A phenylalanine on a beta strand offers its flat, greasy ring to a binder at this site, which also takes in helices and loops. The target is 5-formyltetrahydrofolate cyclo-ligase from Hoylesella shahii, and the binder is a 77-residue helical miniprotein.

Target sequence: MKQENKETTAVDVQPYIDALMHTFSPAATPEETTHFFTTAEVMAGMQQINPSLAVSAEQVAHALARAGFRLCNRPGSQGISFRWMFREKAPRGQDVRTK

Starting binder: SSFFMKILKDRMKRRLIEKLGMSEEEAEKLVDEYEEVFEKIIEEAKEKKDPAFVFKKGKEVIDEAIEIIKKKREENQ

The two are predicted to dock like this:
């Protein structure tokens, strides 16, 4: 008894990933990351736009990983959870070399 | 706060600082004034089931705010 929600096709997650990737690129390090989000936070964002989206946290994580996003393990504080590293793109130049 | 709200507020604050040289405190106060506008944008995106709308409309609102402030600065020059 697997995915029973057929009103959300296998590609419903992808439009949200695509929309994110117009604004963000996968960050490789915490230092270049502009936003840290847990899988639950990303999933909540998708469900905010489409409340009937029948997606699991595992499906969201898989889609993020497939798109090239990486997790950051942020130890050193209590209650650490893994967070995805997002880097907001510069509007035009990749002058991010300056920060 | 919500996923999209944080993204929109951070984007506006960064643009205000980088494009207009606002202090962080000044930018944050102005961004907070836009929370209701951003909430409406997110609600419209929800009605359309279109996450890209958040970023498109958000950009329009932020660009307009920057132009208004630029005009004020030109008048003070």
């Amino acid at each position: 008894m697997k995915q029973e929600n057929k009103e959300t096709t296998a590609v419903d997650v992808q439009p949200y990933i695509d929309a994110l990737m117009h604004t963000f690129s996968p960050a490789a390090t915490p230092e270049e990351t502009t936003h840290f989000f847990t899988t639950a936070e990303v999933m909540a964002g998708m469900q905010q736009i489409n409340p009937s989206l029948a997606v699991s946290a595992e499906q969201v994580a898989h889609a993020l990983a497939r798109a090239g996003f990486r997790l950051c393990n942020r130890p050193g504080s209590q209650g650490i959870s893994f967070r995805w590293m997002f880097r907001e793109k510069a509007p035009r130049g990749q002058d991010v070399r300056t920060k | 706060s919500s996923f999209f709200m944080k993204i929109l507020k951070d984007r506006m604050k960064r643009r205000l600082i980088e494009k207009l040289g606002m202090s962080e405190e000044e930018a944050e106060k102005l961004v907070d004034e836009y929370e209701e506008v951003f909430e409406k944008i997110i609600e419209e995106a929800k009605e359309k089931k279109d996450p890209a709308f958040v970023f498109k409309k958000g950009k329009e609102v932020i660009d307009e705010a920057i132009e208004i402030i630029k005009k004020k600065r030109e008048e003070n020059q």

All structures and binding outcomes here are computed, not measured. Each mutant is made from the incumbent, the best design so far, and compared with it. A "position" always belongs to the binder.

## Mutant 1: positions 3 and 4

What follows from F to I at position 3 and F to R at position 4? In the binder's first helix, F3 rests against target L20, F37, V42 and G45, and F4 against target G45 and I49.

Predicted affinity is far lower, and the mutant cannot be placed reliably. Removing both rings from a largely nonpolar surface is the likely cause, though their shares cannot be separated.

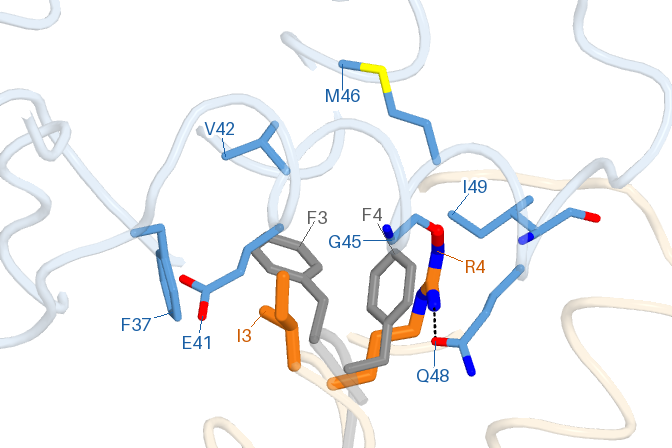
F to I at position 3 and F to R at position 4 near target F37, G45 and I49, with old side chains gray, new ones orange and target residues blue. Dashes in these pictures mark polar contacts in a single prediction; the text counts only contacts that most of the models share.

## Mutant 2: position 59

Does K to E at position 59 matter? This lysine, in the binder's third helix, has no consistent contact with the target.

The mutant comes out ahead in the prediction and becomes the incumbent. The glutamate only grazes target P91, so the contacts do not explain the gain.

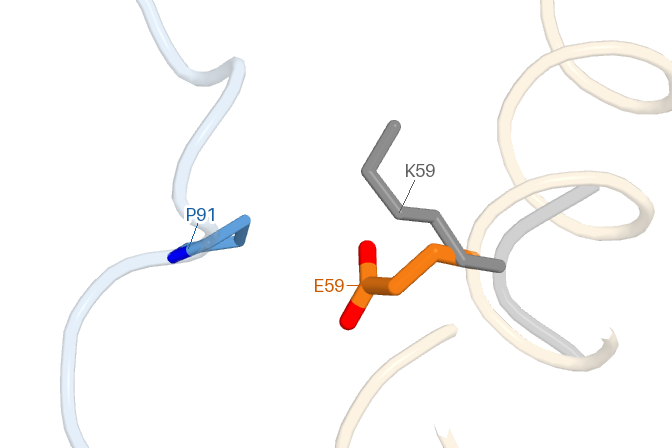
K to E at position 59, with target P91.

## Mutant 3: positions 45 and 51

How do A to L at position 45 and P to L at position 51 fare? Binder A45, in the second helix, brushes target I49. Binder P51, at the start of the third, sits against target Y16, A19 and I49.

The pair is predicted to be very harmful, leaving no dependable pose. Either leucine might crowd the surroundings of target I49.

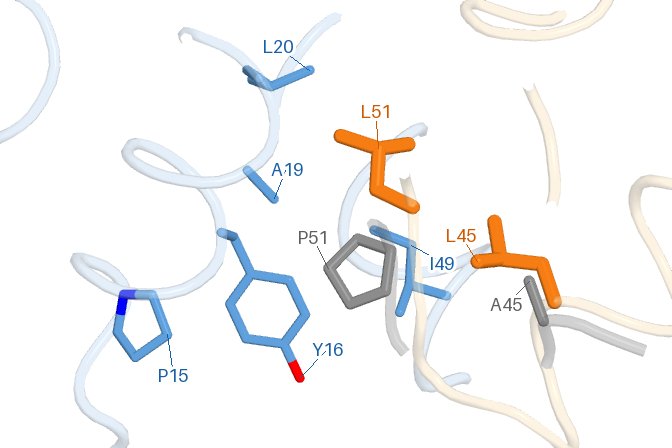
A to L at position 45 and P to L at position 51, near target Y16, A19 and I49.

## Mutant 4: positions 3 and 7

What about F to W at position 3 with I to M at position 7? Binder F3 and I7 share target F37, and I7 also meets target F24.

This mutant falls far behind in the prediction, with no settled placement. Both replacements are hydrophobic, which suggests that shape matters here as well as greasiness.

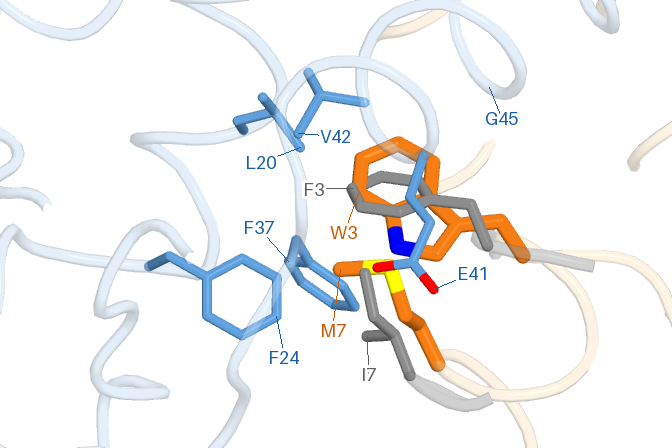
F to W at position 3 and I to M at position 7, near target L20, F24 and F37.

## Mutant 5: positions 11 and 14

What do R to E at position 11 and R to N at position 14 do? Both first-helix arginines form salt bridges with target E88, and binder R11 also hydrogen-bonds to the backbone of target K89.

Predicted binding is greatly reduced. Binder N14 makes a hydrogen bond to target E88, but the salt bridges are gone and binder E11 puts a negative charge beside that glutamate. Attraction has probably given way to repulsion.

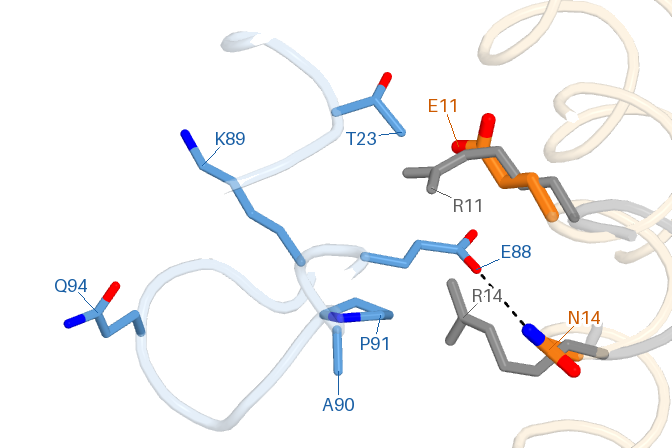
R to E at position 11 and R to N at position 14, near target E88 and K89.

## Mutant 6: position 10

How does D to S at position 10 compare? The first-helix aspartate lies against target H35 and hydrogen-bonds to it.

Predicted affinity is lower. Serine keeps a hydrogen bond but loses the packing, and binder K6 loses its packing on target F37. Aspartate's greater size and negative charge may suit the histidine better.

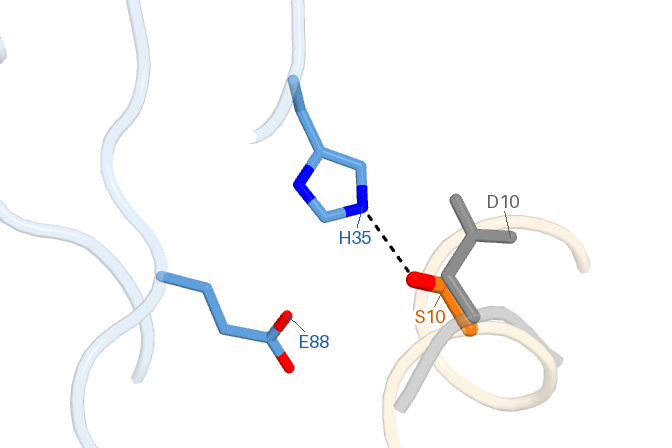
D to S at position 10, with target H35 and E88.

## Mutant 7: positions 3 and 45

What happens with F to L at position 3 and A to W at position 45? Binder F3 occupies the patch around target F37, while binder A45 just reaches target I49.

The mutant comes out far behind in the prediction, and its pose is uncertain. Leucine may underfill the patch, tryptophan may be too bulky for an alanine's place, or both.

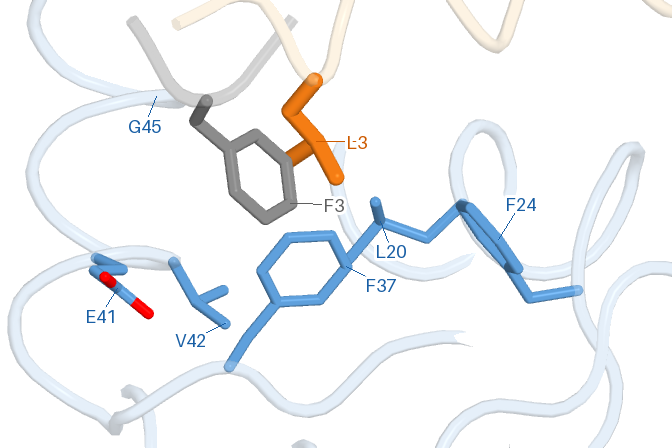
F to L at position 3, among target L20, F37, V42 and G45.

## Mutant 8: positions 19 and 55

Where do K to E at position 19 and F to M at position 55 lead? Binder K19, in the first helix, has no regular target partner. Binder F55, in the third, contacts target A19, L20 and T23.

Predicted binding is improved, and both changes join the incumbent. Binder E19 meets target P91, while M55 keeps target A19 and T23 but leaves L20. Binder F3, R11 and P51 gain target E41, T23 and P15, respectively, though binder K6 eases off target F37. A flexible methionine may let the helices settle, but neither change is tested alone.

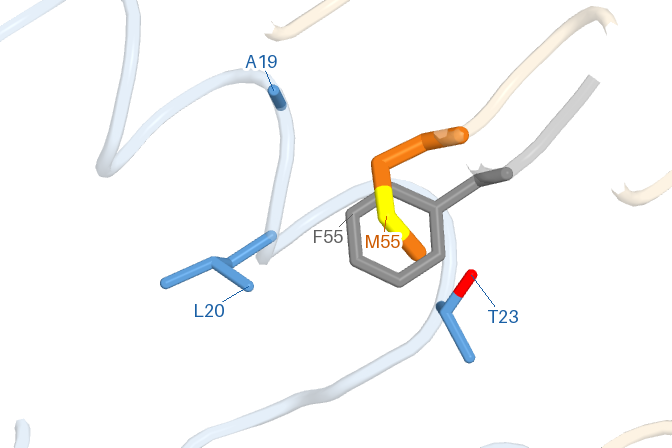
F to M at position 55, with target A19, L20 and T23.

## Mutant 9: positions 7 and 51

What is the effect of I to Q at position 7 and P to K at position 51? Binder I7 lies on target F24 and F37, and binder P51 on target P15, Y16, A19 and I49.

Predicted affinity drops steeply, and no trustworthy pose emerges. Both changes bring polar groups to mostly nonpolar surfaces, where shedding water is probably costly.

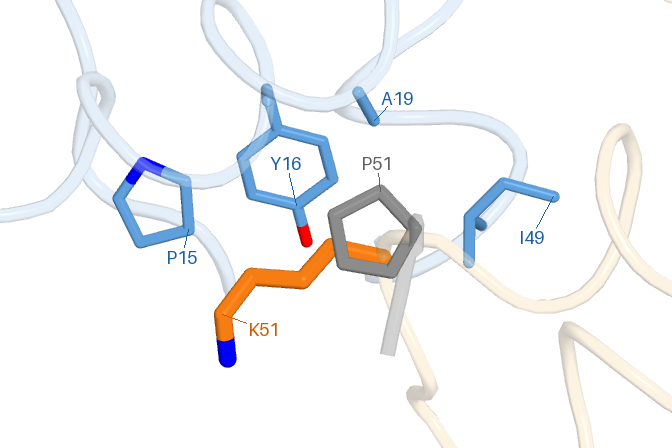
P to K at position 51, near target P15, Y16, A19 and I49.

## Mutant 10: positions 2 and 6

Do S to T at position 2 and K to L at position 6 make a difference? Binder S2, just before the first helix, hydrogen-bonds to target Q48. Binder K6 skims target H35 and F37.

The pair is predicted to be harmless but no help, so the incumbent stays. Threonine's hydroxyl preserves the hydrogen bond, and leucine packs against target F37 without evident benefit.

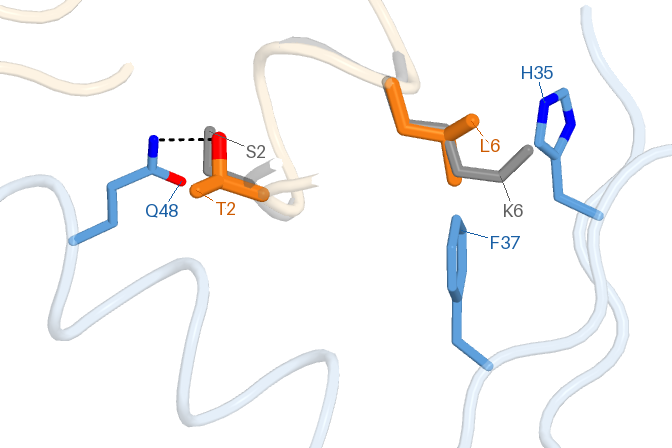
S to T at position 2 and K to L at position 6, with target H35, F37 and Q48.

## Mutant 11: positions 4 and 56

What comes of F to Y at position 4 and K to I at position 56? Binder F4 covers target G45 and I49, and binder K56, in the third helix, leans on target H22.

Predicted affinity is higher, and this mutant takes over as incumbent. Both new residues keep the same partners, while binder R11 and P51 lose packing on target E88 and P15, respectively. The contacts offer no clear explanation, and either change could be responsible.

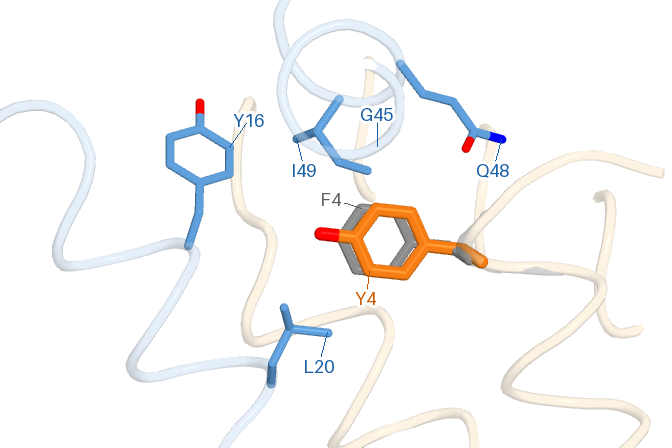
F to Y at position 4, near target Y16, G45 and I49.

## Mutant 12: position 19

Does E to Y at position 19 shift anything? In the incumbent, this glutamate makes only glancing contact with target P91.

Predicted binding is essentially unchanged, and the glutamate stays. Tyrosine packs against target Q94 and hydrogen-bonds to it, and binder R11 regains packing on target E88. Contacts at this edge of the site seem to add little.

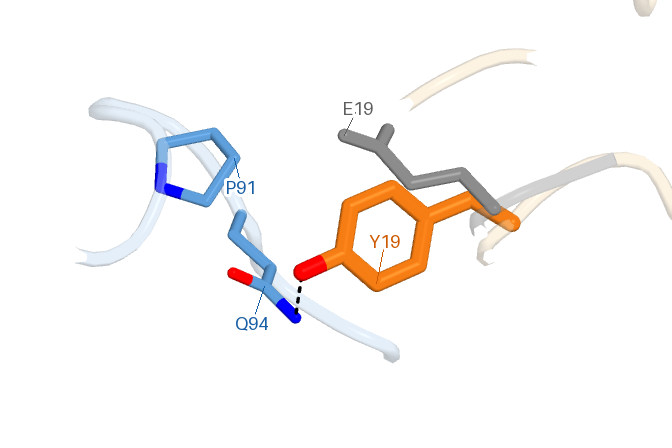
E to Y at position 19, with target P91 and Q94.

## Mutant 13: positions 3 and 19

How do F to H at position 3 and E to K at position 19 turn out? Binder F3 now touches target L20, F37, E41, V42 and G45, while binder E19 grazes target P91.

The prediction puts this mutant far behind. Histidine retains only target F37 and G45, lysine brushes target Q94, and binder R11 loses its bond to the target K89 backbone. Earlier incumbents carried this lysine, so the smaller, more polar ring is the likelier cause.

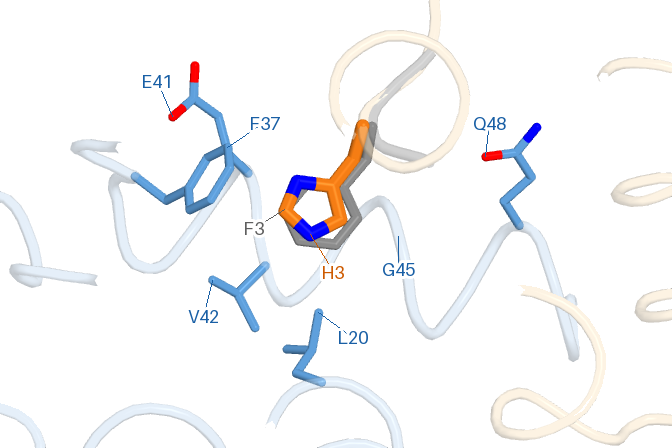
F to H at position 3, among target L20, F37, V42 and G45.

## Mutant 14: positions 3 and 11

What results from F to S at position 3 and R to E at position 11? Binder F3 sits against target F37 and its neighbors, and binder R11 engages target T23, E88 and K89.

Predicted binding is sharply reduced, with no reliable pose. Serine presumably leaves the nonpolar patch bare, while the glutamate would repel target E88.

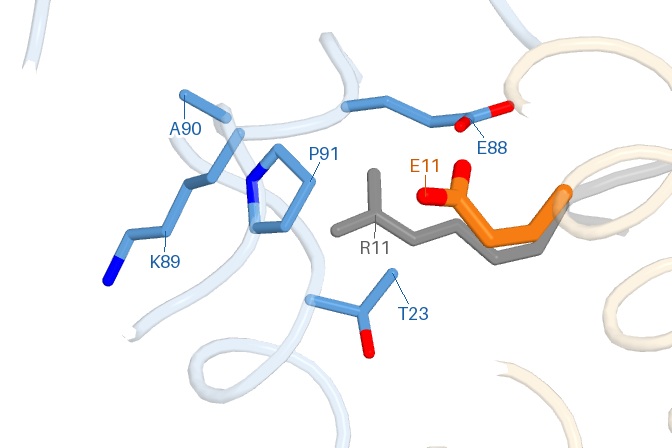
R to E at position 11, laid onto the incumbent's pose, near target T23, E88 and K89.

## Mutant 15: positions 51 and 56

What about P to Y at position 51 and I to V at position 56? Binder P51 nestles against target Y16, A19 and I49, and binder I56 against target H22.

The mutant comes out behind in the prediction. Tyrosine reaches target P15, Y16, M46, I49 and N50, but both it and binder M55 lose target A19, and valine lets go of target H22. The larger ring may displace the third helix, and the shorter valine may also contribute.

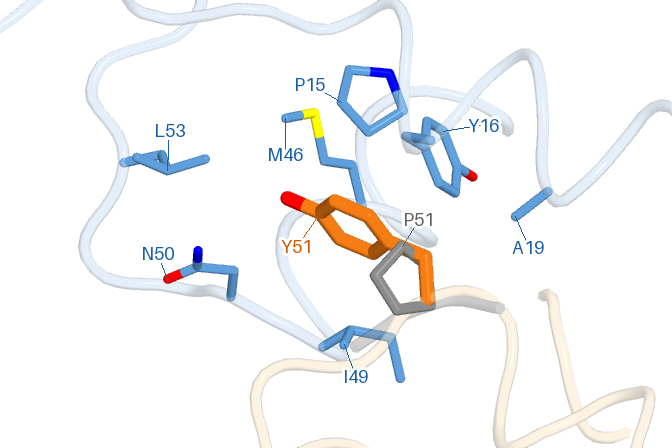
P to Y at position 51, near target Y16, A19, M46 and I49.

## Mutant 16: position 4

How does Y to R at position 4 fare? The tyrosine lies over target G45 and I49.

This change is predicted to be very harmful. Arginine still touches target I49 and hydrogen-bonds to the backbone of target G45, but binder R11, K46 and M55 lose packing on target T23, Q48 and A19, respectively. Glycine has no side chain, and the flat spot it leaves probably suits an aromatic ring better than a flexible, charged group.

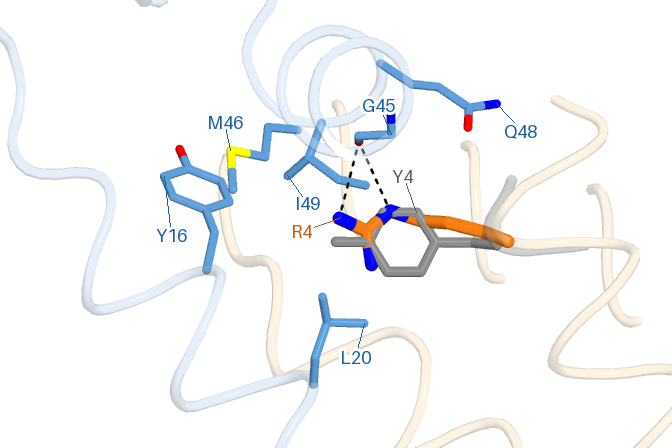
Y to R at position 4, near target G45, Q48 and I49.

## Mutant 17: positions 3 and 56

What do F to N at position 3 and I to F at position 56 bring? Binder F3 spans the patch from target L20 to G45, and binder I56 touches target H22.

Predicted affinity is much lower. Binder F56 keeps target H22, but the asparagine trades all the old ring's packing for a hydrogen bond to the backbone of target E41. That trade is the more plausible cause.

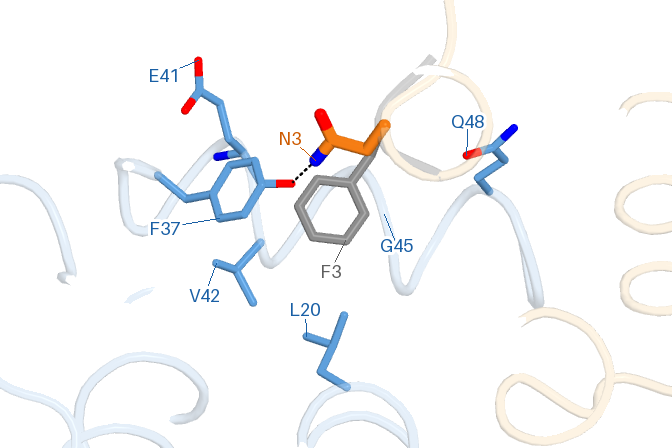
F to N at position 3, near target L20, F37, E41 and V42.

## Mutant 18: position 51

What happens with P to W at position 51? The proline contacts target Y16, A19 and I49.

Predicted binding is greatly reduced. Tryptophan packs against target P15, Y16, M46, I49 and L53 and hydrogen-bonds to the M46 backbone. However, binder M55 and I56 lose target A19 and H22, respectively. Every replacement tried here is larger than proline and lacks its backbone constraint, so a compact, rigid residue probably helps seat the third helix.

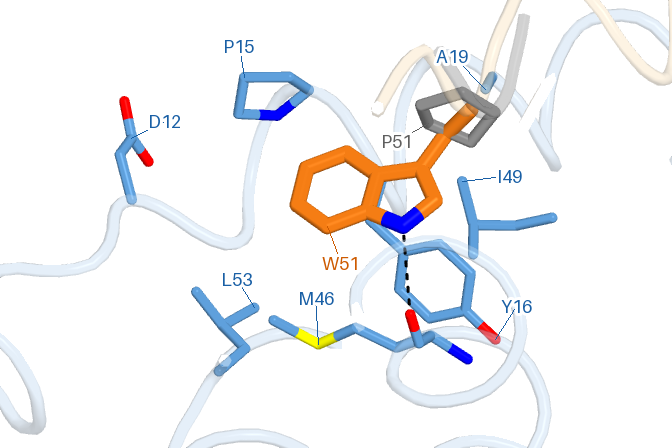
P to W at position 51, near target Y16, M46, I49 and L53.

## What the target wants

The best design overall is mutant 11, which comes out far ahead of the start in the prediction and has a confidently modelled interface. It carries F to Y at position 4, K to E at 19, F to M at 55, K to I at 56 and K to E at 59.

Final binder: SSFYMKILKDRMKRRLIEELGMSEEEAEKLVDEYEEVFEKIIEEAKEKKDPAFVMIKGEEVIDEAIEIIKKKREENQ

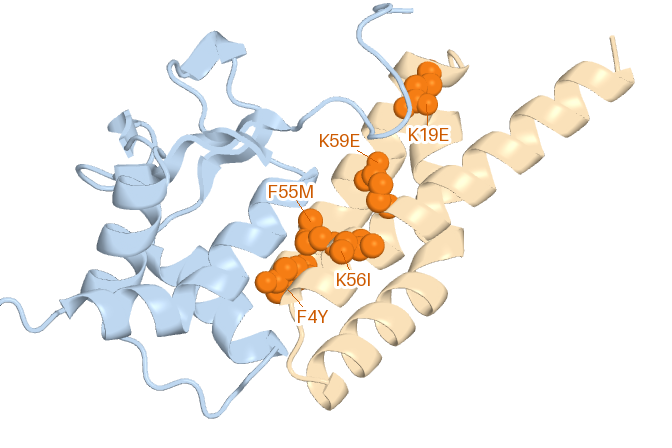
The final complex, with the target pale blue, the binder pale orange and side chains that differ from the start as orange spheres.

The predictions favor a nonpolar center: phenylalanine at position 3 against target L20, F37 and V42, tyrosine or phenylalanine at position 4 over target G45 and I49, and isoleucine at position 7 on target F24 and F37. Every mutant altering position 3 or 7 falls far behind in the prediction, though each carries a second change.

Beside this center, they favor aspartate at position 10 for target H35 and arginines at positions 11 and 14 for target E88. In the third helix, they favor proline at position 51 against target Y16, A19 and I49, with methionine at 55 and isoleucine at 56 along target A19, H22 and T23. Glutamate at position 59 is predicted to be helpful for unclear reasons, while positions 2, 6 and 19 appear more forgiving.

The predictions argue against strongly polar or charged side chains in the center, negative charge facing target E88, and bulk at position 51 and possibly 45. New contacts are no guarantee of higher predicted affinity, especially when established packing is lost.